# Minibinder mutations against a DUF2283 protein

The target is a DUF2283 domain-containing protein from Methanobrevibacter sp. TMH8, and the sequence used here may be just one domain of it.

Target sequence: MKPNKSIDIESMYDYHFDVFGIRVKDDYEYKESVELEEGIILDFDKNDVPVALEILDASKIFDVPDKQYLSNRGPVRMSICITDELISLEVEVKVVIHNSRDIKTMDSSAINNIHAPAMKKDLASV

The site lies mostly on β-strands and their neighboring loops. It mixes nonpolar and aromatic target residues (M12, F17, V19, Y30, I41, L56) with charged ones (D14, E35, D43, K46, E54, D57).

Starting minibinder, 94 residues: GRRTVVLQALDDPSARYLLELLERRSEDTVRIRVYEYDPATGRPLTTEEDARVTLAKVKLDDDGRYQFAFAPPPGYFGVTARALDPEAARAFVQ

The predicted pose of the binder on its target:
């Protein structure tokens, strides 16, 4: 049975290189990337809408004790807020550590130097 | 000068990429512009405007050859790739 909420993103994890990725499920035309902080890269489409996120050194960023928990992750949520001054995001990843459910989070922000239009969006995966 | 390297994806030998070095961040991380590459013409399939600027992680594999992990456009799933010319890869990362 379908749950009452839509699933808008998918995620990936490269265990060997410790890189976590998120993208919207719909096709998009890439425009540009913004590095919010070192190793945290947010992509925008040609309509200035954020569409993908790449996180290097992801096990450190999410503070997991072992990279396997990101390989075996549960649902992911991404919250993006853009104002005239700031681009902000938060990512939650559900994980199971020692048979206990946990939520690992990261957040990042940067000055809105590309003048992306103000918006707020909450996205989720399976 | 402008430094580039042509890579072949490990999981799809028909997928080729041209990386343009923009900045060395550390021993294992470079900032790059990534283009899809056409080996038949020797030219990028991606325009500079459409090419993604991102970071690539770099590691030596068991054979002593550099592997690169990066997300090409349209970006979220990374590619692991090796240079067709190992000396070009060495020059690119060093």
């Amino acid at each position: 049975m379908k749950p009452n909420k839509s699933i808008d993103i998918e995620s990936m994890y490269d265990y060997h290189f410790d890189v976590f990725g998120i993208r919207v499920k719909d096709d998009y035309e890439y425009k540009e990337s913004v590095e919010l902080e070192e190793g945290i890269i947010l992509d925008f489409d040609k309509n200035d809408v954020p569409v993908a996120l790449e996180i290097l050194d992801a096990s450190k960023i999410f503070d997991v004790p072992d990279k396997q928990y990101l390989s075996n992750r549960g649902p992911v949520r991404m919250s993006i807020c853009i104002t005239d001054e700031l681009i902000s995001l938060e990512v939650e990843v559900k994980v199971v550590i020692h048979n206990s459910r946990d939520i690992k989070t990261m957040d990042s922000s940067a000055i809105n130097n590309i003048h992306a239009p103000a918006m707020k969006k909450d996205l989720a995966s399976v | 000068g402008r430094r580039t390297v042509v890579l072949q994806a490990l999981d799809d030998p028909s997928a080729r990429y041209l990386l343009e070095l923009l900045e060395r961040r550390s021993e294992d991380t470079v900032r790059i512009r990534v283009y899809e590459y056409d080996p038949a013409t020797g030219r990028p399939l991606t325009t500079e405007e459409d090419a993604r600027v991102t970071l690539a992680k770099v590691k030596l594999d068991d054979d002593g050859r550099y592997q690169f992990a990066f997300a090409p456009p349209p970006g979220y799933f990374g590619v692991t790739a090796r240079a067709l010319d190992p000396e070009a890869a060495r020059a690119f990362v060093q």

All structures and binding changes here are computed, not measured, and reflect how a structure prediction model rates each variant's interface. Each mutant is built on the best design so far, called the template, and compared with it. Mutations always refer to the binder.

## R25A + R52Y

Binder R25 forms a salt bridge with target E35, while binder R52 lies against target Y30 and pairs with D43 and E54. The double mutant comes out far behind in the prediction and is dropped. The model cannot place it reliably, so there are no new contacts to describe. Removing positive charge opposite these acids is a plausible cause, but the two mutations cannot be separated.

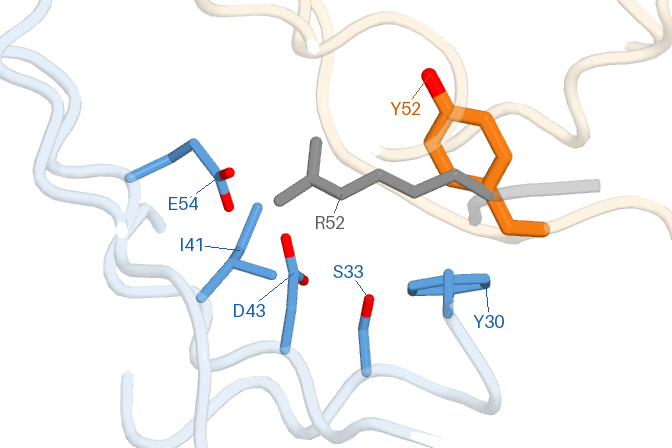
R52Y near target Y30, D43 and E54, with the old side chain gray, the new one orange and target residues blue, as in all close-ups. In every panel, a dashed line is a polar contact in that particular model; the discussion ignores those that don't recur across predictions.

## L55Y

Binder L55, on strand 5, rests on target I41 and L56. With tyrosine, the design is much less likely to bind, by the model, so leucine stays. The ring keeps both neighbors, reaches target G39 and hydrogen-bonds to E35. However, the binder loses its salt bridges from R25 and D50 and the backbone hydrogen bond from V53 to target S33. The larger side chain probably shifts the surrounding interface.

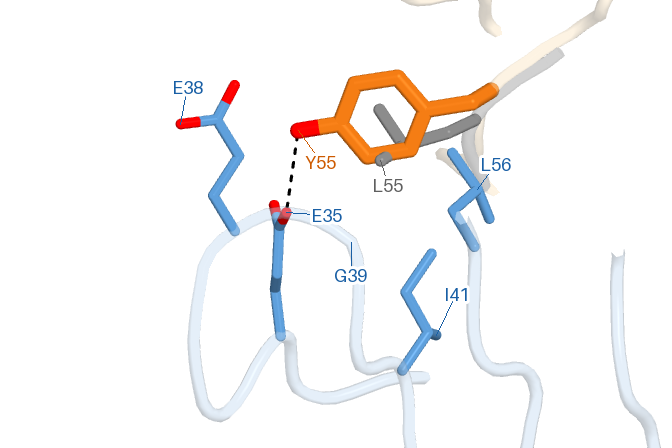
L55Y with target E35, G39, I41 and L56.

## T54V

Binder T54 hydrogen-bonds to target E54. Valine ranks far worse, and the template is unchanged. No dependable binding arrangement emerges. Valine is close to threonine in shape but has a methyl in place of the hydroxyl, which suggests that the target's carboxylate needs a hydrogen-bond partner here.

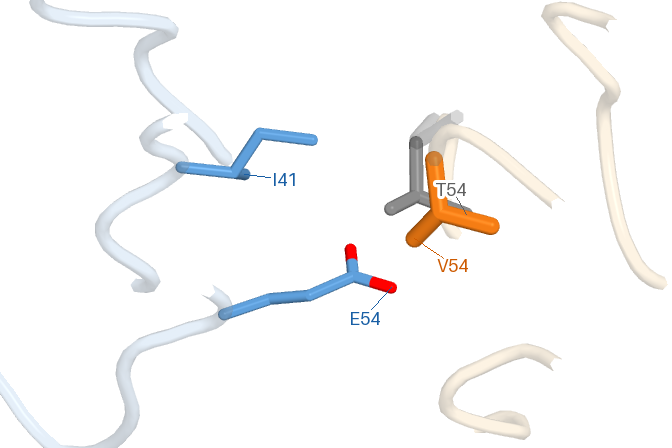
T54V beside target I41 and E54.

## A71F + Y76A

Both positions are in a binder loop, where A71 only grazes target E54 and Y76 brushes target M12, R23 and Y28. The pair comes out ahead in the prediction and becomes the template. F71 now contacts target M12, V19, G21 and E54, and the backbone of A76 hydrogen-bonds to target R23. Filling space at 71 and letting the loop settle at 76 could each help, and neither is tested alone.

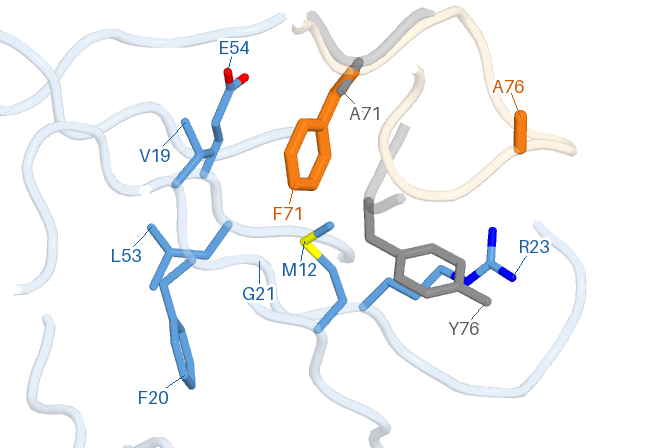
A71F + Y76A among target M12, V19, G21, R23 and E54.

## T80F

Binder T80, on strand 7, hydrogen-bonds to target D14 and touches F17. Phenylalanine ranks about level with the template and is not adopted. It lies against target M12, D14 and F17, but the hydrogen bond is gone and binder F71 loses touch with target V19. The gains and losses may cancel.

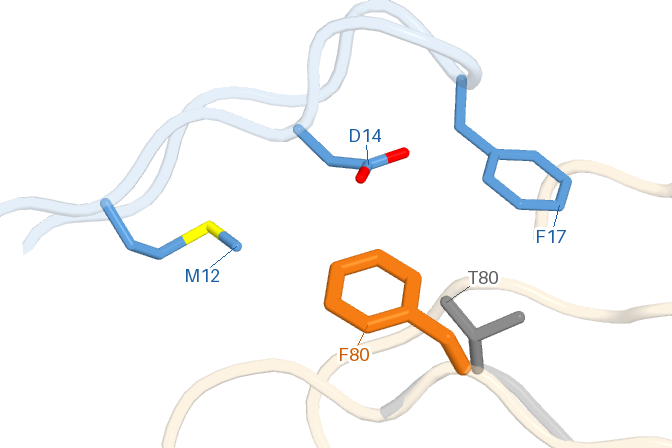
T80F next to target M12, D14 and F17.

## F70A + P74M

Binder F70 makes only slight contact with target E54, and binder P74 sits against target Y30. The prediction hardly moves, so neither mutation is kept. A70 remains marginal and M74 only skims Y30, with small contact shifts elsewhere. Neither original side chain seems essential to this interface.

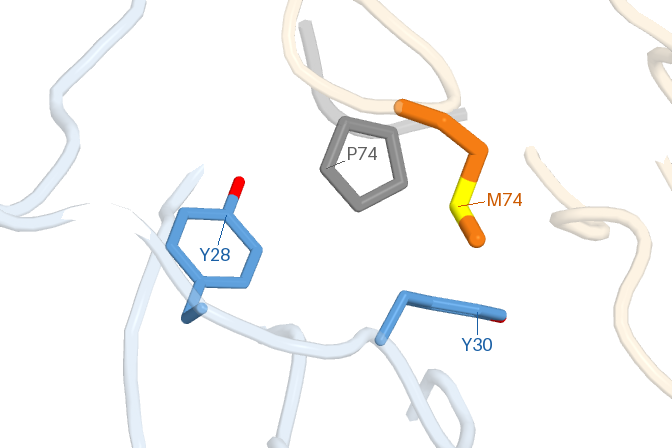
P74M near target Y28 and Y30.

## D50N

Binder D50 forms a salt bridge from its loop to target K46. The mutant is about as likely to bind as the template, by the model, and aspartate stays. Asparagine hydrogen-bonds to the same lysine, so a neutral polar partner appears sufficient.

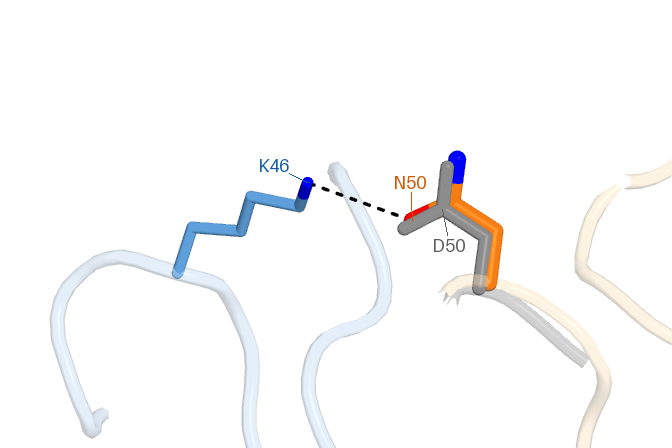
D50N opposite target K46.

## T29S + L55F

Binder T29 is at the fringe of target L56, and binder L55 contacts both I41 and L56 on the target. This combination ranks much worse and is set aside. S29 has no stable target contact, while F55 keeps the leucine's partners and extends to target E35. Binder R31 now pairs with E35, and binder R25 with target E38. The echo of L55Y suggests that a ring is too bulky at 55, although T29S may contribute.

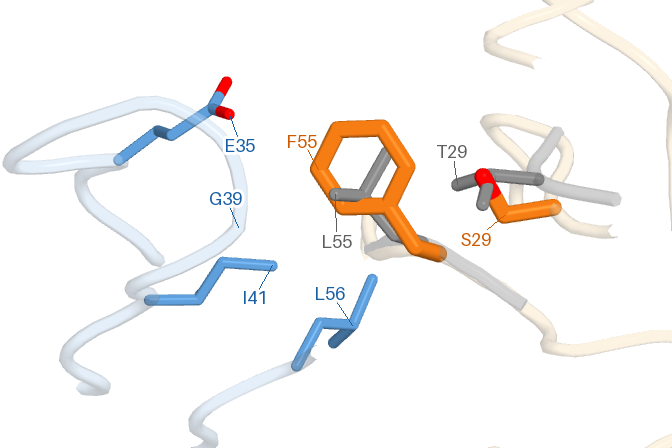
The T29S + L55F mutant with target E35, G39, I41 and L56.

## F71M

In the template, binder F71 touches target M12, V19, G21 and E54. Methionine ranks better and is carried forward. It lies along target L53 and E54, giving up the ring's other contacts. A flexible nonpolar chain may fit this space more comfortably than a rigid ring, though the contacts alone do not explain the gain.

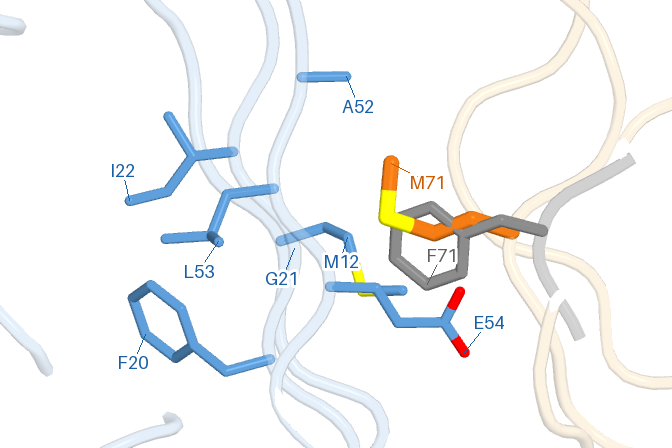
F71M amid target M12, G21, L53 and E54.

## K57I

Binder K57 runs along target F17, V19 and L56 and ends in a salt bridge with D57. Isoleucine comes out behind in the prediction and is not kept. It preserves the nonpolar contacts but cannot pair with D57, the likely reason for the decline. Binder M71 also slips away from target L53.

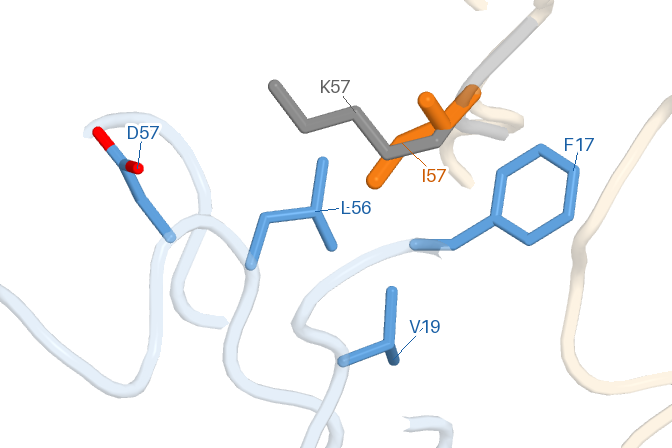
K57I with target F17, V19, L56 and D57.

## K57M

Methionine, unbranched like lysine but uncharged, replaces the same binder residue that spans target F17, V19 and L56 to reach D57. By the model, this mutant is far less likely to bind, and lysine remains. M57 touches F17 and L56 only, and binder M71 again loses target L53. Both substitutions point to the positive charge, and the lost V19 contact may add to the penalty here.

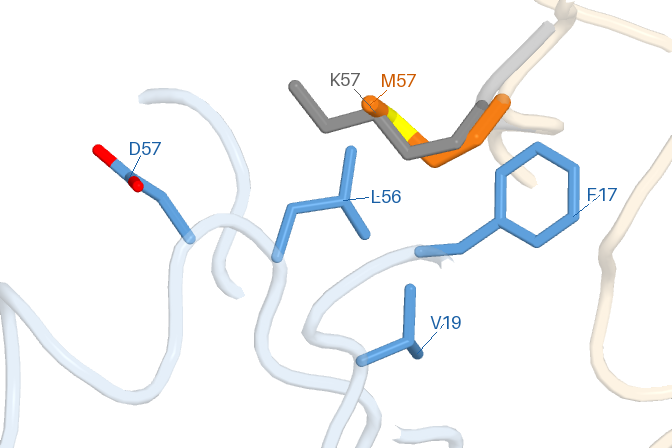
K57M with target F17, V19, L56 and D57.

## M71H

Binder M71 lies against target L53 and E54. Histidine falls far behind in the prediction, so the template keeps methionine. H71 retains contact with E54 alone. Since phenylalanine and methionine both serve here, a polar ring is probably a poor match for this partly nonpolar space.

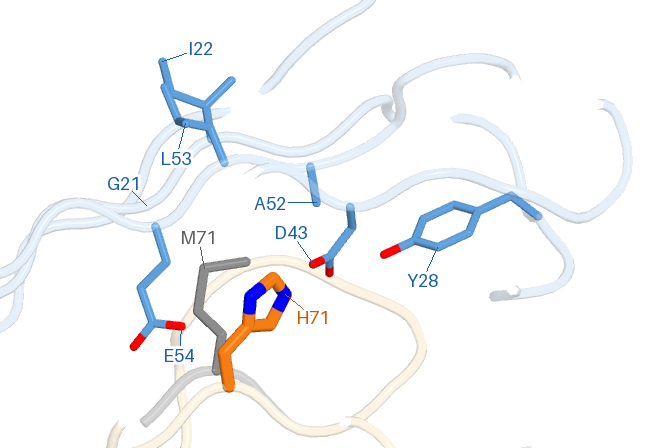
M71H near target G21, I22, L53 and E54.

## A69F

Binder A69, on strand 6, touches only target F17. With phenylalanine the design is more likely to bind, by the model, and it becomes the template. The ring spreads across target M12, D14, F17 and V19, apparently covering surface that alanine leaves open. The nearby binder loop adjusts: M71 trades target L53 for M12, P73 takes over from P74 at target Y30, and A76 loses its hydrogen bond to target R23.

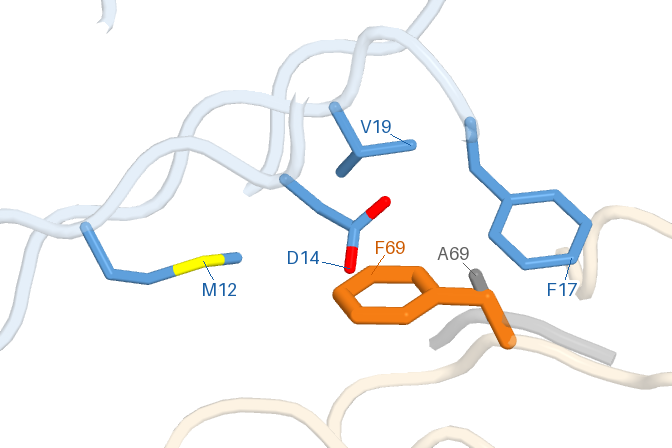
A69F against target M12, D14, F17 and V19.

## F69L

Binder F69 covers target M12, D14, F17 and V19. Leucine ranks far worse and is discarded. It still meets D14, F17 and V19, but neither it nor binder M71 now reaches target M12. Together with the alanine result, this suggests that the patch needs the reach and flat face of a ring as well as nonpolar character.

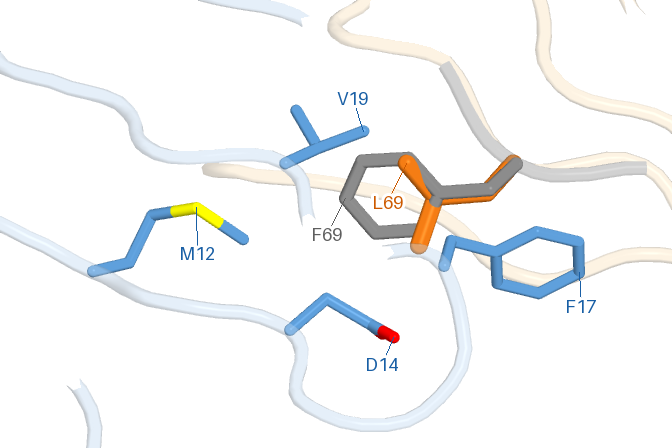
F69L against target M12, D14, F17 and V19.

## P73I

Binder P73 leans on target Y30. The ranking is essentially unchanged with isoleucine, and proline is retained. I73 makes the same contact, so either nonpolar side chain seems adequate.

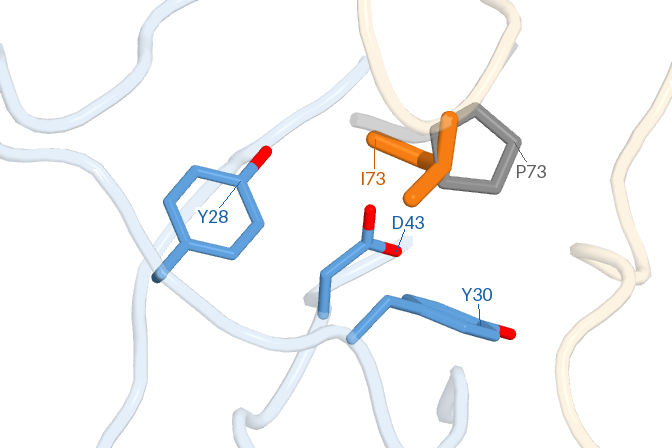
P73I near target Y28, Y30 and D43.

## R52L + P73D

Binder R52 and P73 both contact target Y30, and R52 also forms salt bridges with target D43 and E54. The mutant lands far behind in the prediction and is not carried forward. L52 keeps only Y30, and D73 makes no lasting contact with the target. The lost salt bridges are a likely cause, consistent with R25A + R52Y, but adding an acid near an acidic surface could also hurt.

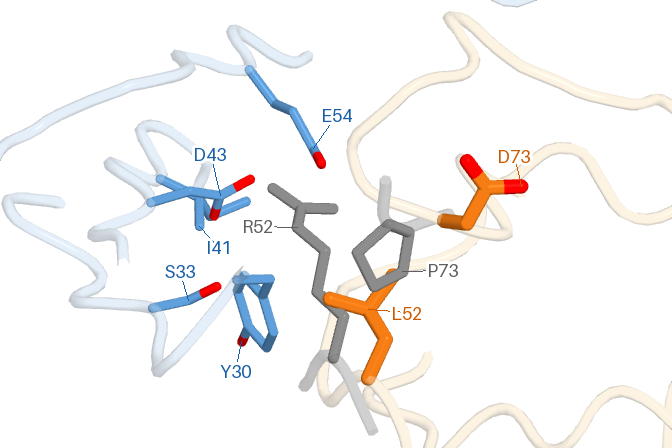
The R52L + P73D mutant with target Y30, D43 and E54.

## The final design

The best design carries A69F + A71M + Y76A relative to the start. It ranks far better than the starting binder, and its predicted interface is confident.

Final sequence: GRRTVVLQALDDPSARYLLELLERRSEDTVRIRVYEYDPATGRPLTTEEDARVTLAKVKLDDDGRYQFFFMPPPGAFGVTARALDPEAARAFVQ

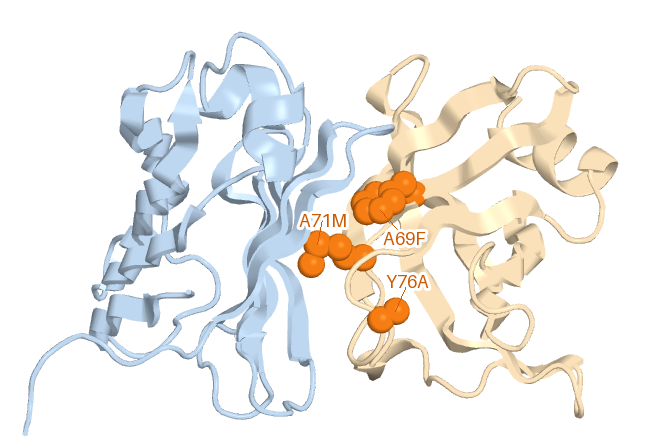
The final complex, with the target pale blue, the binder pale orange and the side chains that differ from the start as orange spheres.

## What this target wants from a binder

The predictions favor a binder whose strand 5 answers the target's acids. That means a hydroxyl at binder 54 for target E54, a lysine at 57 for target D57, and probably an arginine at 52 for target D43 and E54, though 52 is only changed alongside other positions. Binder 55 suits leucine against target I41 and L56.

They also favor covering the patch around target M12, F17 and V19, with phenylalanine at binder 69 and a flexible methionine at 71. Alanine at 76 accompanies a gain but is never isolated. Binder V53's backbone, K59 and F77 also contact the target in the final model, but are untested. Binder positions 50, 70, 73, 74 and 80 tolerate some change without predicted benefit.

The predictions argue against purely nonpolar replacements at 52, 54 and 57, aromatic rings at 55, smaller side chains at 69 and histidine at 71.